How can a small protein grip a helical surface where greasy aromatic rings lie beside charged and polar groups? It has to cover the rings without crowding them, and find partners for the polar groups that it takes out of water. Here that problem faced a nanobody of 113 residues, directed against a hemerythrin-like domain-containing protein from Gammaproteobacteria.

The target sequence, possibly one domain of the full protein: MTYDPVQWNPSFEIGLQVIDKEHEGLLVRLNALIELLAADAPPADWLPELDRLITEVADHFAHEEQIMDNIAYPGYMAHRQQHQHLLQEVAQFRDKIAAENTMEDTLSTVRFLKFWVLKHMVQEDSKIGQHIKRGLPADTQ

The starting nanobody: QVQLQESGGGLVQAGGSLRLSCAASGNSLSLYVMGWYRQAPGKEREFVAAISDVGLTDYADSVKGRFTISRDNAKNTVYLQMNSLKPEDTAVYYCASDILDYWGQGTQVTVSS

The two are predicted to dock like this:
């Protein structure tokens, strides 16, 4: 059975243009990395792409957290904790690759990372957009 | 084409346990991320738990420590063990895969106080 990669579409938009562009870019990079891994590309081809992806995820989370702080988003701490947890998991995954004794299913792990990112966008990042769309009540600052 | 069938729901008192099953027919799910979602009346569907083909898991914060997702690829089945149930867990529970737009019909879980 062929894996059918999810592509970006407008239904994933949360209504913040800069964040929506970052989400699209992450999904494109995740899909490209999965294609390299599924084609059995050597580590020299995909490891730099994984490292770029990790950097872009961290930069994206930092940008999103700055937005949440600027608008006094009520869910800021819980949302940031989810970001911190994923970054910890990604760092552990990266350490296993370097150690060679866990060079198993890198493809499966990147597929799970893609799933996590999509779920996070739909379930958690969308709430930021909804909050902004409702207008921030002046009396909640 | 994959067909998903949830089962194992029911009425249970707070503090109780239930085990949900999601049986797939048609094609093997062994290569896919499988997940459980739930929808309470008047609310959007929300993520509950997911498990990768190699056993990596993720859980919603509200269920961590109480729910355990597992899979048995030989039976083409995914399970959700739900312990320490709360009235807030009342919902229709759905299973889905990471590449299917198809959701099962769902199984009702009702937790009474």
């Amino acid at each position: 059975m062929t894996y059918d990669p999810v592509q970006w579409n407008p239904s994933f938009e949360i209504g913040l243009q800069v964040i929506d562009k970052e989400h699209e870019g992450l999904l494109v990079r995740l899909n490209a990395l999965i294609e390299l891994l599924a084609a059995d590309a050597p580590p020299a081809d995909w490891l730099p792409e994984l490292d770029r992806l990790i950097t872009e995820v961290a930069d994206h989370f930092a940008h999103e957290e700055q937005i949440m702080d600027n608008i006094a988003y009520p869910g800021y701490m819980a949302h940031r904790q989810q970001h911190q947890h994923l970054l910890q998991e990604v760092a552990q995954f990266r350490d296993k690759i370097a150690a060679e004794n866990t060079m198993e299913d890198t493809l499966s792990t990147v597929r799970f990372l893609k799933f996590w990112v999509l779920k996070h966008m739909v379930q958690e990042d969308s709430k930021i957009g909804q909050h902004i769309k409702r207008g921030l009540p002046a009396d909640t600052q | 084409q994959v067909q998903l069938q949830e089962s194992g729901g029911g009425l249970v008192q707070a503090g109780g346990s239930l085990r949900l099953s999601c049986a797939a027919s048609g094609n093997s799910l062994s290569l896919y991320v499988m997940g459980w979602y739930r929808q309470a009346p008047g609310k959007e569907r929300e993520f509950v738990a997911a498990i990768s083909d190699v056993g990596l898991t993720d859980y919603a914060d509200s269920v961590k420590g109480r729910f355990t997702i597992s899979r048995d690829n030989a039976k083409n089945t995914v399970y959700l063990q739900m312990n320490s149930l709360k009235p807030e867990d009342t919902a229709v529970y759905y299973c889905a895969s990471d590449i299917l737009d198809y959701w099962g019909q769902g199984t009702q879980v009702t937790v009474s106080s």

Residues are numbered sequentially along each chain, not by an antibody scheme. However plausible they look, all the structures and binding effects described here were computed, not measured.

Trial 1 made Y32M in the binder's CDR1, where Tyr32 only grazed the target's Met1 and Thr2. With the starting design as reference, the prediction was far worse. The variant could not be placed reliably on the target. Such light contacts hardly explain the loss, though the aromatic ring may have helped shape the loop.

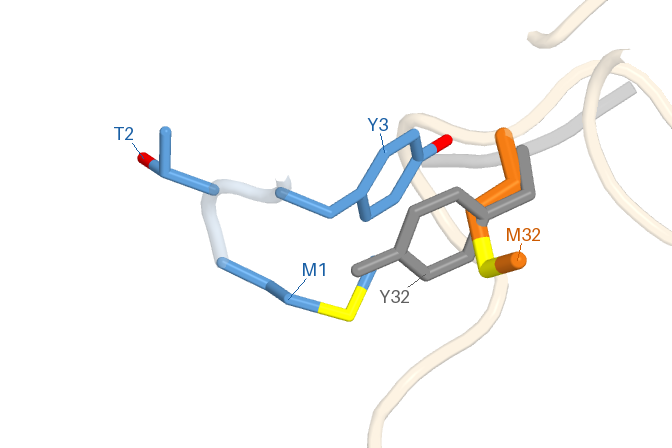
Y32M near target Met1, Thr2 and Tyr3, with the old side chain in gray, the new one in orange and target residues in blue. These views use one predicted model apiece and draw its polar contacts as dashes; only those that persist from model to model count as bonds in the text.

Trial 2 made L56I in CDR2, where Leu56 rested against the target's Thr109 and Phe112. Predicted binding strength was far lower than for the starting design, and no dependable binding geometry emerged. Isoleucine matches leucine in size but branches closer to the backbone, so this spot probably demanded a particular shape as well as a nonpolar surface.

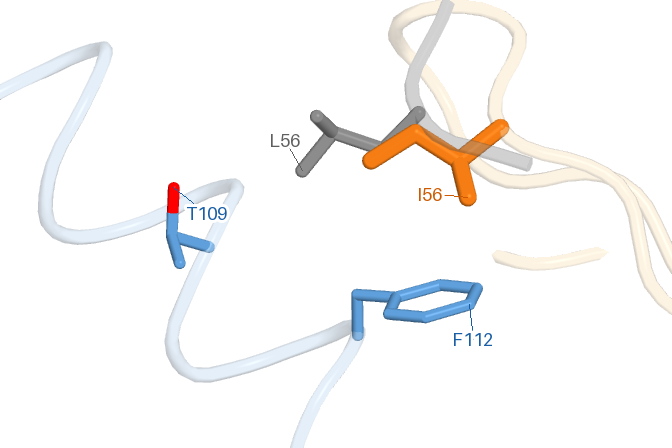
L56I beside target Thr109 and Phe112.

Trial 3, N27V, changed a CDR1 asparagine that had no lasting contact with the target. Computed against the starting design, the outcome was strongly negative for binding. The variant's position on the target was uncertain, and the contacts offer no explanation. Asparagine can adopt backbone angles that valine tolerates poorly, so an effect on the loop is possible.

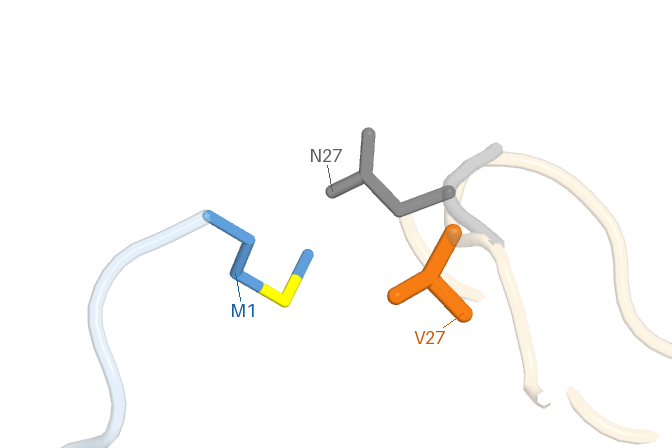
N27V laid onto the earlier design's pose, with target Met1.

Trial 4 made L31Y in CDR1, where Leu31 brushed the target's Arg111. The mutation left predicted affinity about unchanged and was not kept. The new tyrosine lay against target Met1 and formed a backbone hydrogen bond with Arg111. Added contacts need not mean added affinity, perhaps because fixing a side chain in place and displacing water also carry costs.

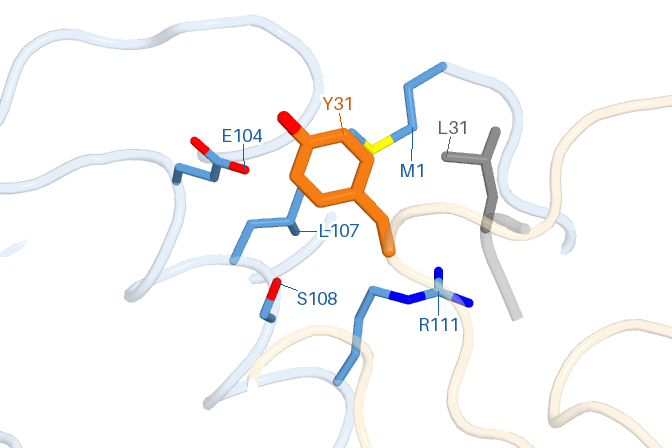
L31Y with target Met1, Glu104, Leu107, Ser108 and Arg111.

Trial 5 combined D58Y+D98T. In CDR2, Asp58 lay against the target's Phe112 and Trp116, hydrogen-bonded to that tryptophan and formed a salt bridge with Lys119. In CDR3, Asp98 lightly touched target Val6 and Phe115. Once both mutations were made, the modelled interaction was severely undermined, leaving no convincing complex. Losing the polar bonds of Asp58 is a plausible cause, but the two effects cannot be separated.

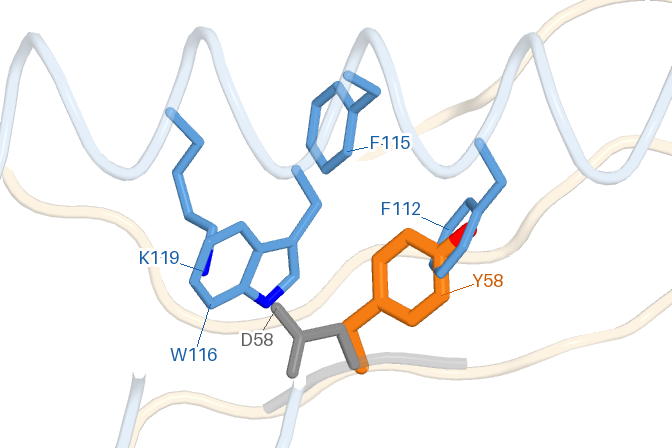
D58Y laid onto the earlier design's pose, with target Phe112, Phe115, Trp116 and Lys119.

Trial 6, L31F, returned to the binder's Leu31 and its glancing contact with target Arg111. Relative to the starting design, still the best design so far, the prediction was worse. The complex was too uncertain to show new contacts. Since tyrosine had been tolerated here, its hydroxyl may have made a ring easier to accommodate at a partly exposed position.

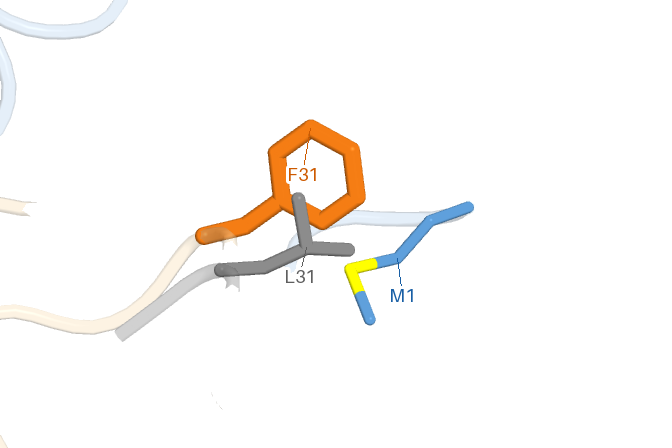
L31F near target Met1.

Trial 7 made I51R in CDR2, where Ile51 only just reached the target's Phe112. Predicted binding was stronger than for the starting design, and this variant became the best design so far. Yet Arg51 had no persistent target contact. Elsewhere, binder Phe47 lost its backbone hydrogen bond to target Gln123, binder Asp53 its hydrogen bond to target Ser108, and binder Asp58 its packing against target Phe112. These contacts do not account for the gain.

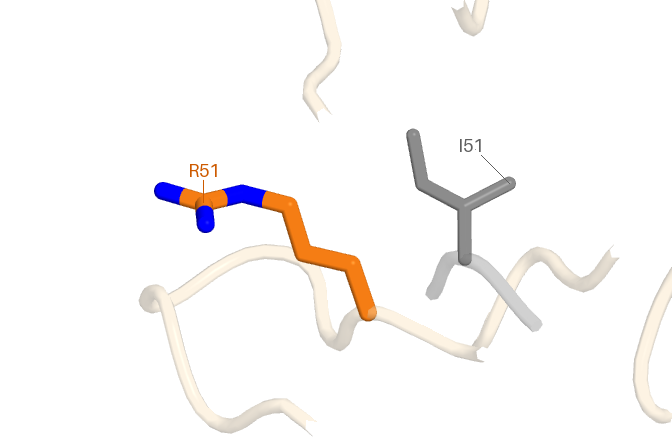
I51R, with no target residue close enough to be drawn.

Trial 8 added V54I in CDR2, where Val54 sat against the target's Asp105 and Ser108. Computed against the I51R design, the outcome was positive for binding, and both mutations were carried forward. Ile54 touched the same two residues, while the hydrogen bonds from binder Phe47 and Asp53 to target Gln123 and Ser108 returned. Isoleucine keeps valine's branching and adds one carbon, which may have filled the space better and helped seat the loop.

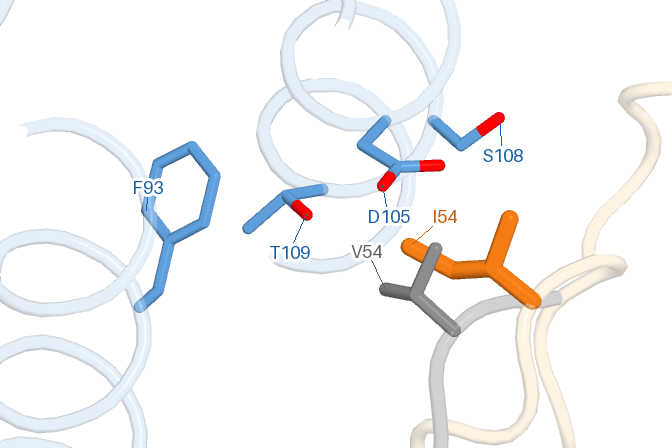
V54I with target Phe93, Asp105, Ser108 and Thr109.

Trial 9 paired V33L+A50F. Val33 in CDR1 nestled against the target's Phe112 and Phe115, and Ala50 in CDR2 also met Phe115. Together the mutations sharply lowered predicted affinity relative to the best design so far, and no reliable arrangement of the two proteins was found. Both enlarged side chains that faced the same ring, which suggests crowding, although this trial could not assign it to either one.

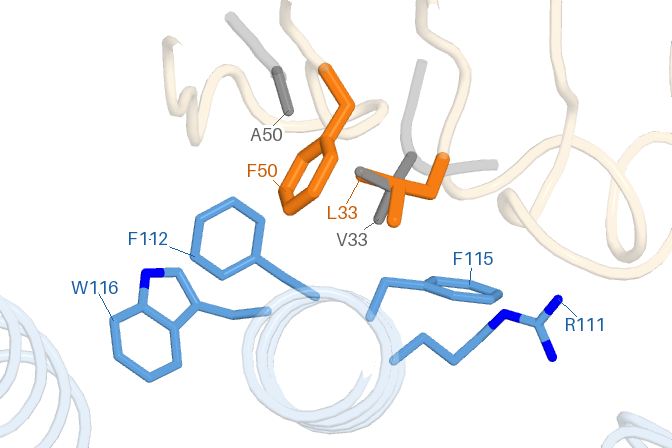
V33L+A50F with target Arg111, Phe112, Phe115 and Trp116.

Trial 10 made S52F+D98Y. Ser52 in CDR2 lay against the target's Phe112, and in the best design so far binder Asp98 formed a salt bridge with target Arg111. With both mutations in place, the predicted interaction was greatly weakened, and the binding mode became unclear. A ring may not have fitted in the space of a serine, the lost charge pair may have mattered, or both.

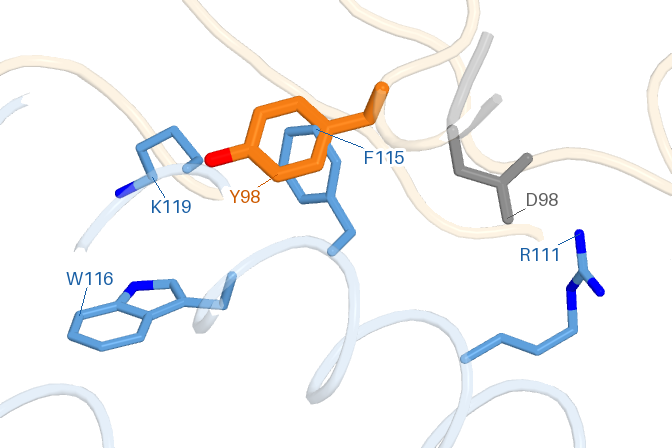
D98Y laid onto the earlier design's pose, with target Arg111, Phe115, Trp116 and Lys119.

Trial 11, S52E, changed only that serine next to target Phe112. Compared with the best design so far, predicted binding was far worse, with no trustworthy placement on the target. Glutamate is longer than serine, and its charge is costly to bury against a nonpolar ring. Both substitutions tried here were consistent with a position that had room only for a small side chain.

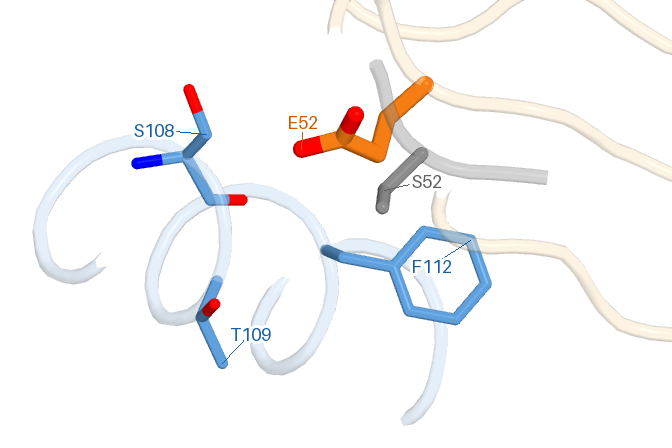
S52E with target Ser108, Thr109 and Phe112.

Trial 12 combined L29S+R51I, changing CDR1 and restoring the original isoleucine in CDR2. Neither Leu29 nor Arg51 was in regular contact with the target. Predicted binding strength was higher than for the best design so far, and this variant took its place, retaining V54I. Ser29 made no lasting contact, and Ile51 again skimmed target Phe112. Target Arg111 lost both a backbone hydrogen bond with binder Leu31 and its salt bridge with binder Asp98. The contacts leave the gain unexplained. Serine may have suited the loop better than leucine, but neither mutation can be credited alone.

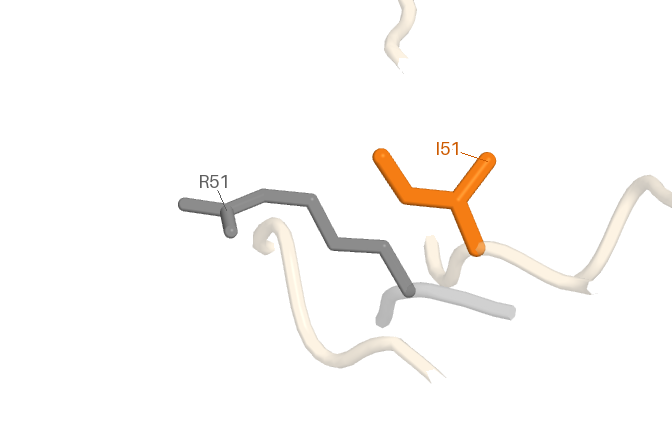
R51I, with no target residue near enough to be shown.

Trial 13 made I54Y, where the binder's Ile54 leaned on the target's Asp105 and Ser108. Against the best design so far, the computed outcome was strongly negative for binding. Tyr54 still met target Ser108 but touched Glu104 in place of Asp105. Taken with V54I, this suggests a space that welcomed one more carbon but could not seat a long, flat ring in the same way.

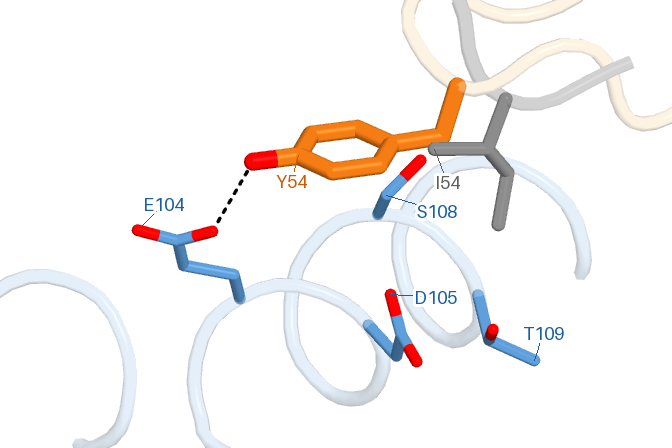
I54Y with target Glu104, Asp105, Ser108 and Thr109.

Trial 14, L56D, replaced the binder leucine that covered target Thr109 and Phe112. The mutation lowered predicted affinity far below that of the best design so far, and the variant had no well-defined bound position. Aspartate branches as leucine does, but probably put a charge where nonpolar packing was needed. Alongside L56I, the result implies that both shape and chemistry counted here.

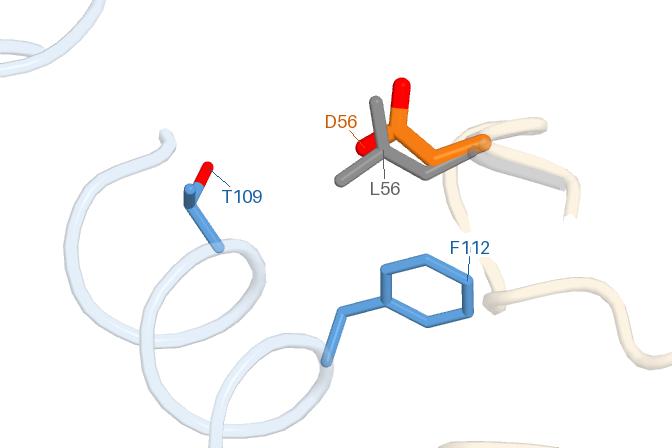
L56D laid onto the earlier design's pose, with target Thr109 and Phe112.

Trial 15 made V33L alone, at the binder valine that contacted target Phe112 and Phe115. Once it was made, the modelled interaction was weaker than in the best design so far. Leu33 still touched both rings, but binder Phe47 lost its packing against target Gln123, as did binder Asp58 against target Trp116. The longer side chain may have nudged the binder out of register. The larger loss in trial 9 hints that A50F added harm, although the two backgrounds differed.

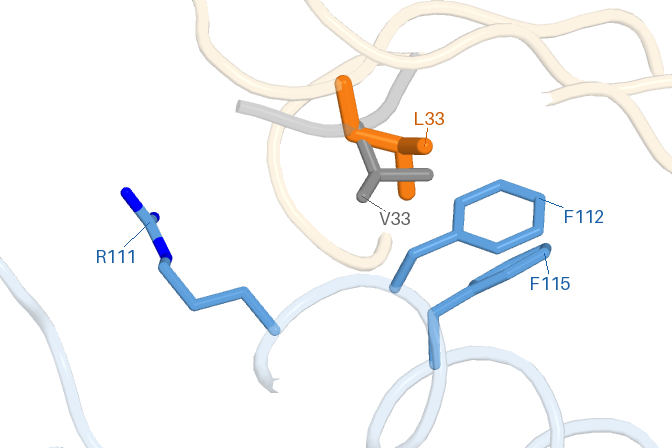
V33L with target Arg111, Phe112 and Phe115.

The overall best design came from trial 12. It differed from the start only by L29S+V54I and was predicted to bind far better, with moderate confidence in the modelled interface.

Its sequence: QVQLQESGGGLVQAGGSLRLSCAASGNSSSLYVMGWYRQAPGKEREFVAAISDIGLTDYADSVKGRFTISRDNAKNTVYLQMNSLKPEDTAVYYCASDILDYWGQGTQVTVSS

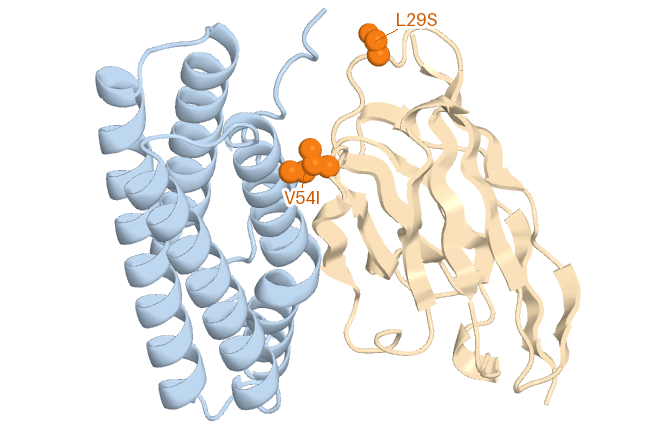
The whole final complex, with the target in pale blue, the binder in pale orange and the side chains changed by L29S+V54I as orange spheres.

The predictions favored a binder that fitted closely around the target's Phe112, Phe115 and Trp116. On the binder, this meant compact side chains at Val33, Ala50 and Ser52, leucine at position 56, and further nonpolar cover for target Phe115 from framework Phe47 and CDR3 Ile99. At binder position 54, facing target Asp105 and Ser108, isoleucine was preferred to both valine and tyrosine.

Polar contacts surrounded that core in the final model. Binder Asp58 paired with target Lys119, while binder Ser30, Tyr32, Phe47, Asp53 and Asp61 hydrogen-bonded to target Met1, Arg111, Gln123, Ser108 and Gln82, respectively, although most of these bonds were never tested by mutation. The predictions favored keeping the binder's Tyr32, its Asn27 despite the lack of lasting contact, and probably its acid at position 58. They disfavored extra bulk at binder positions 33 and 52 and probably 50, negative charge at 52 or 56, altered branching at 56, and phenylalanine at 31.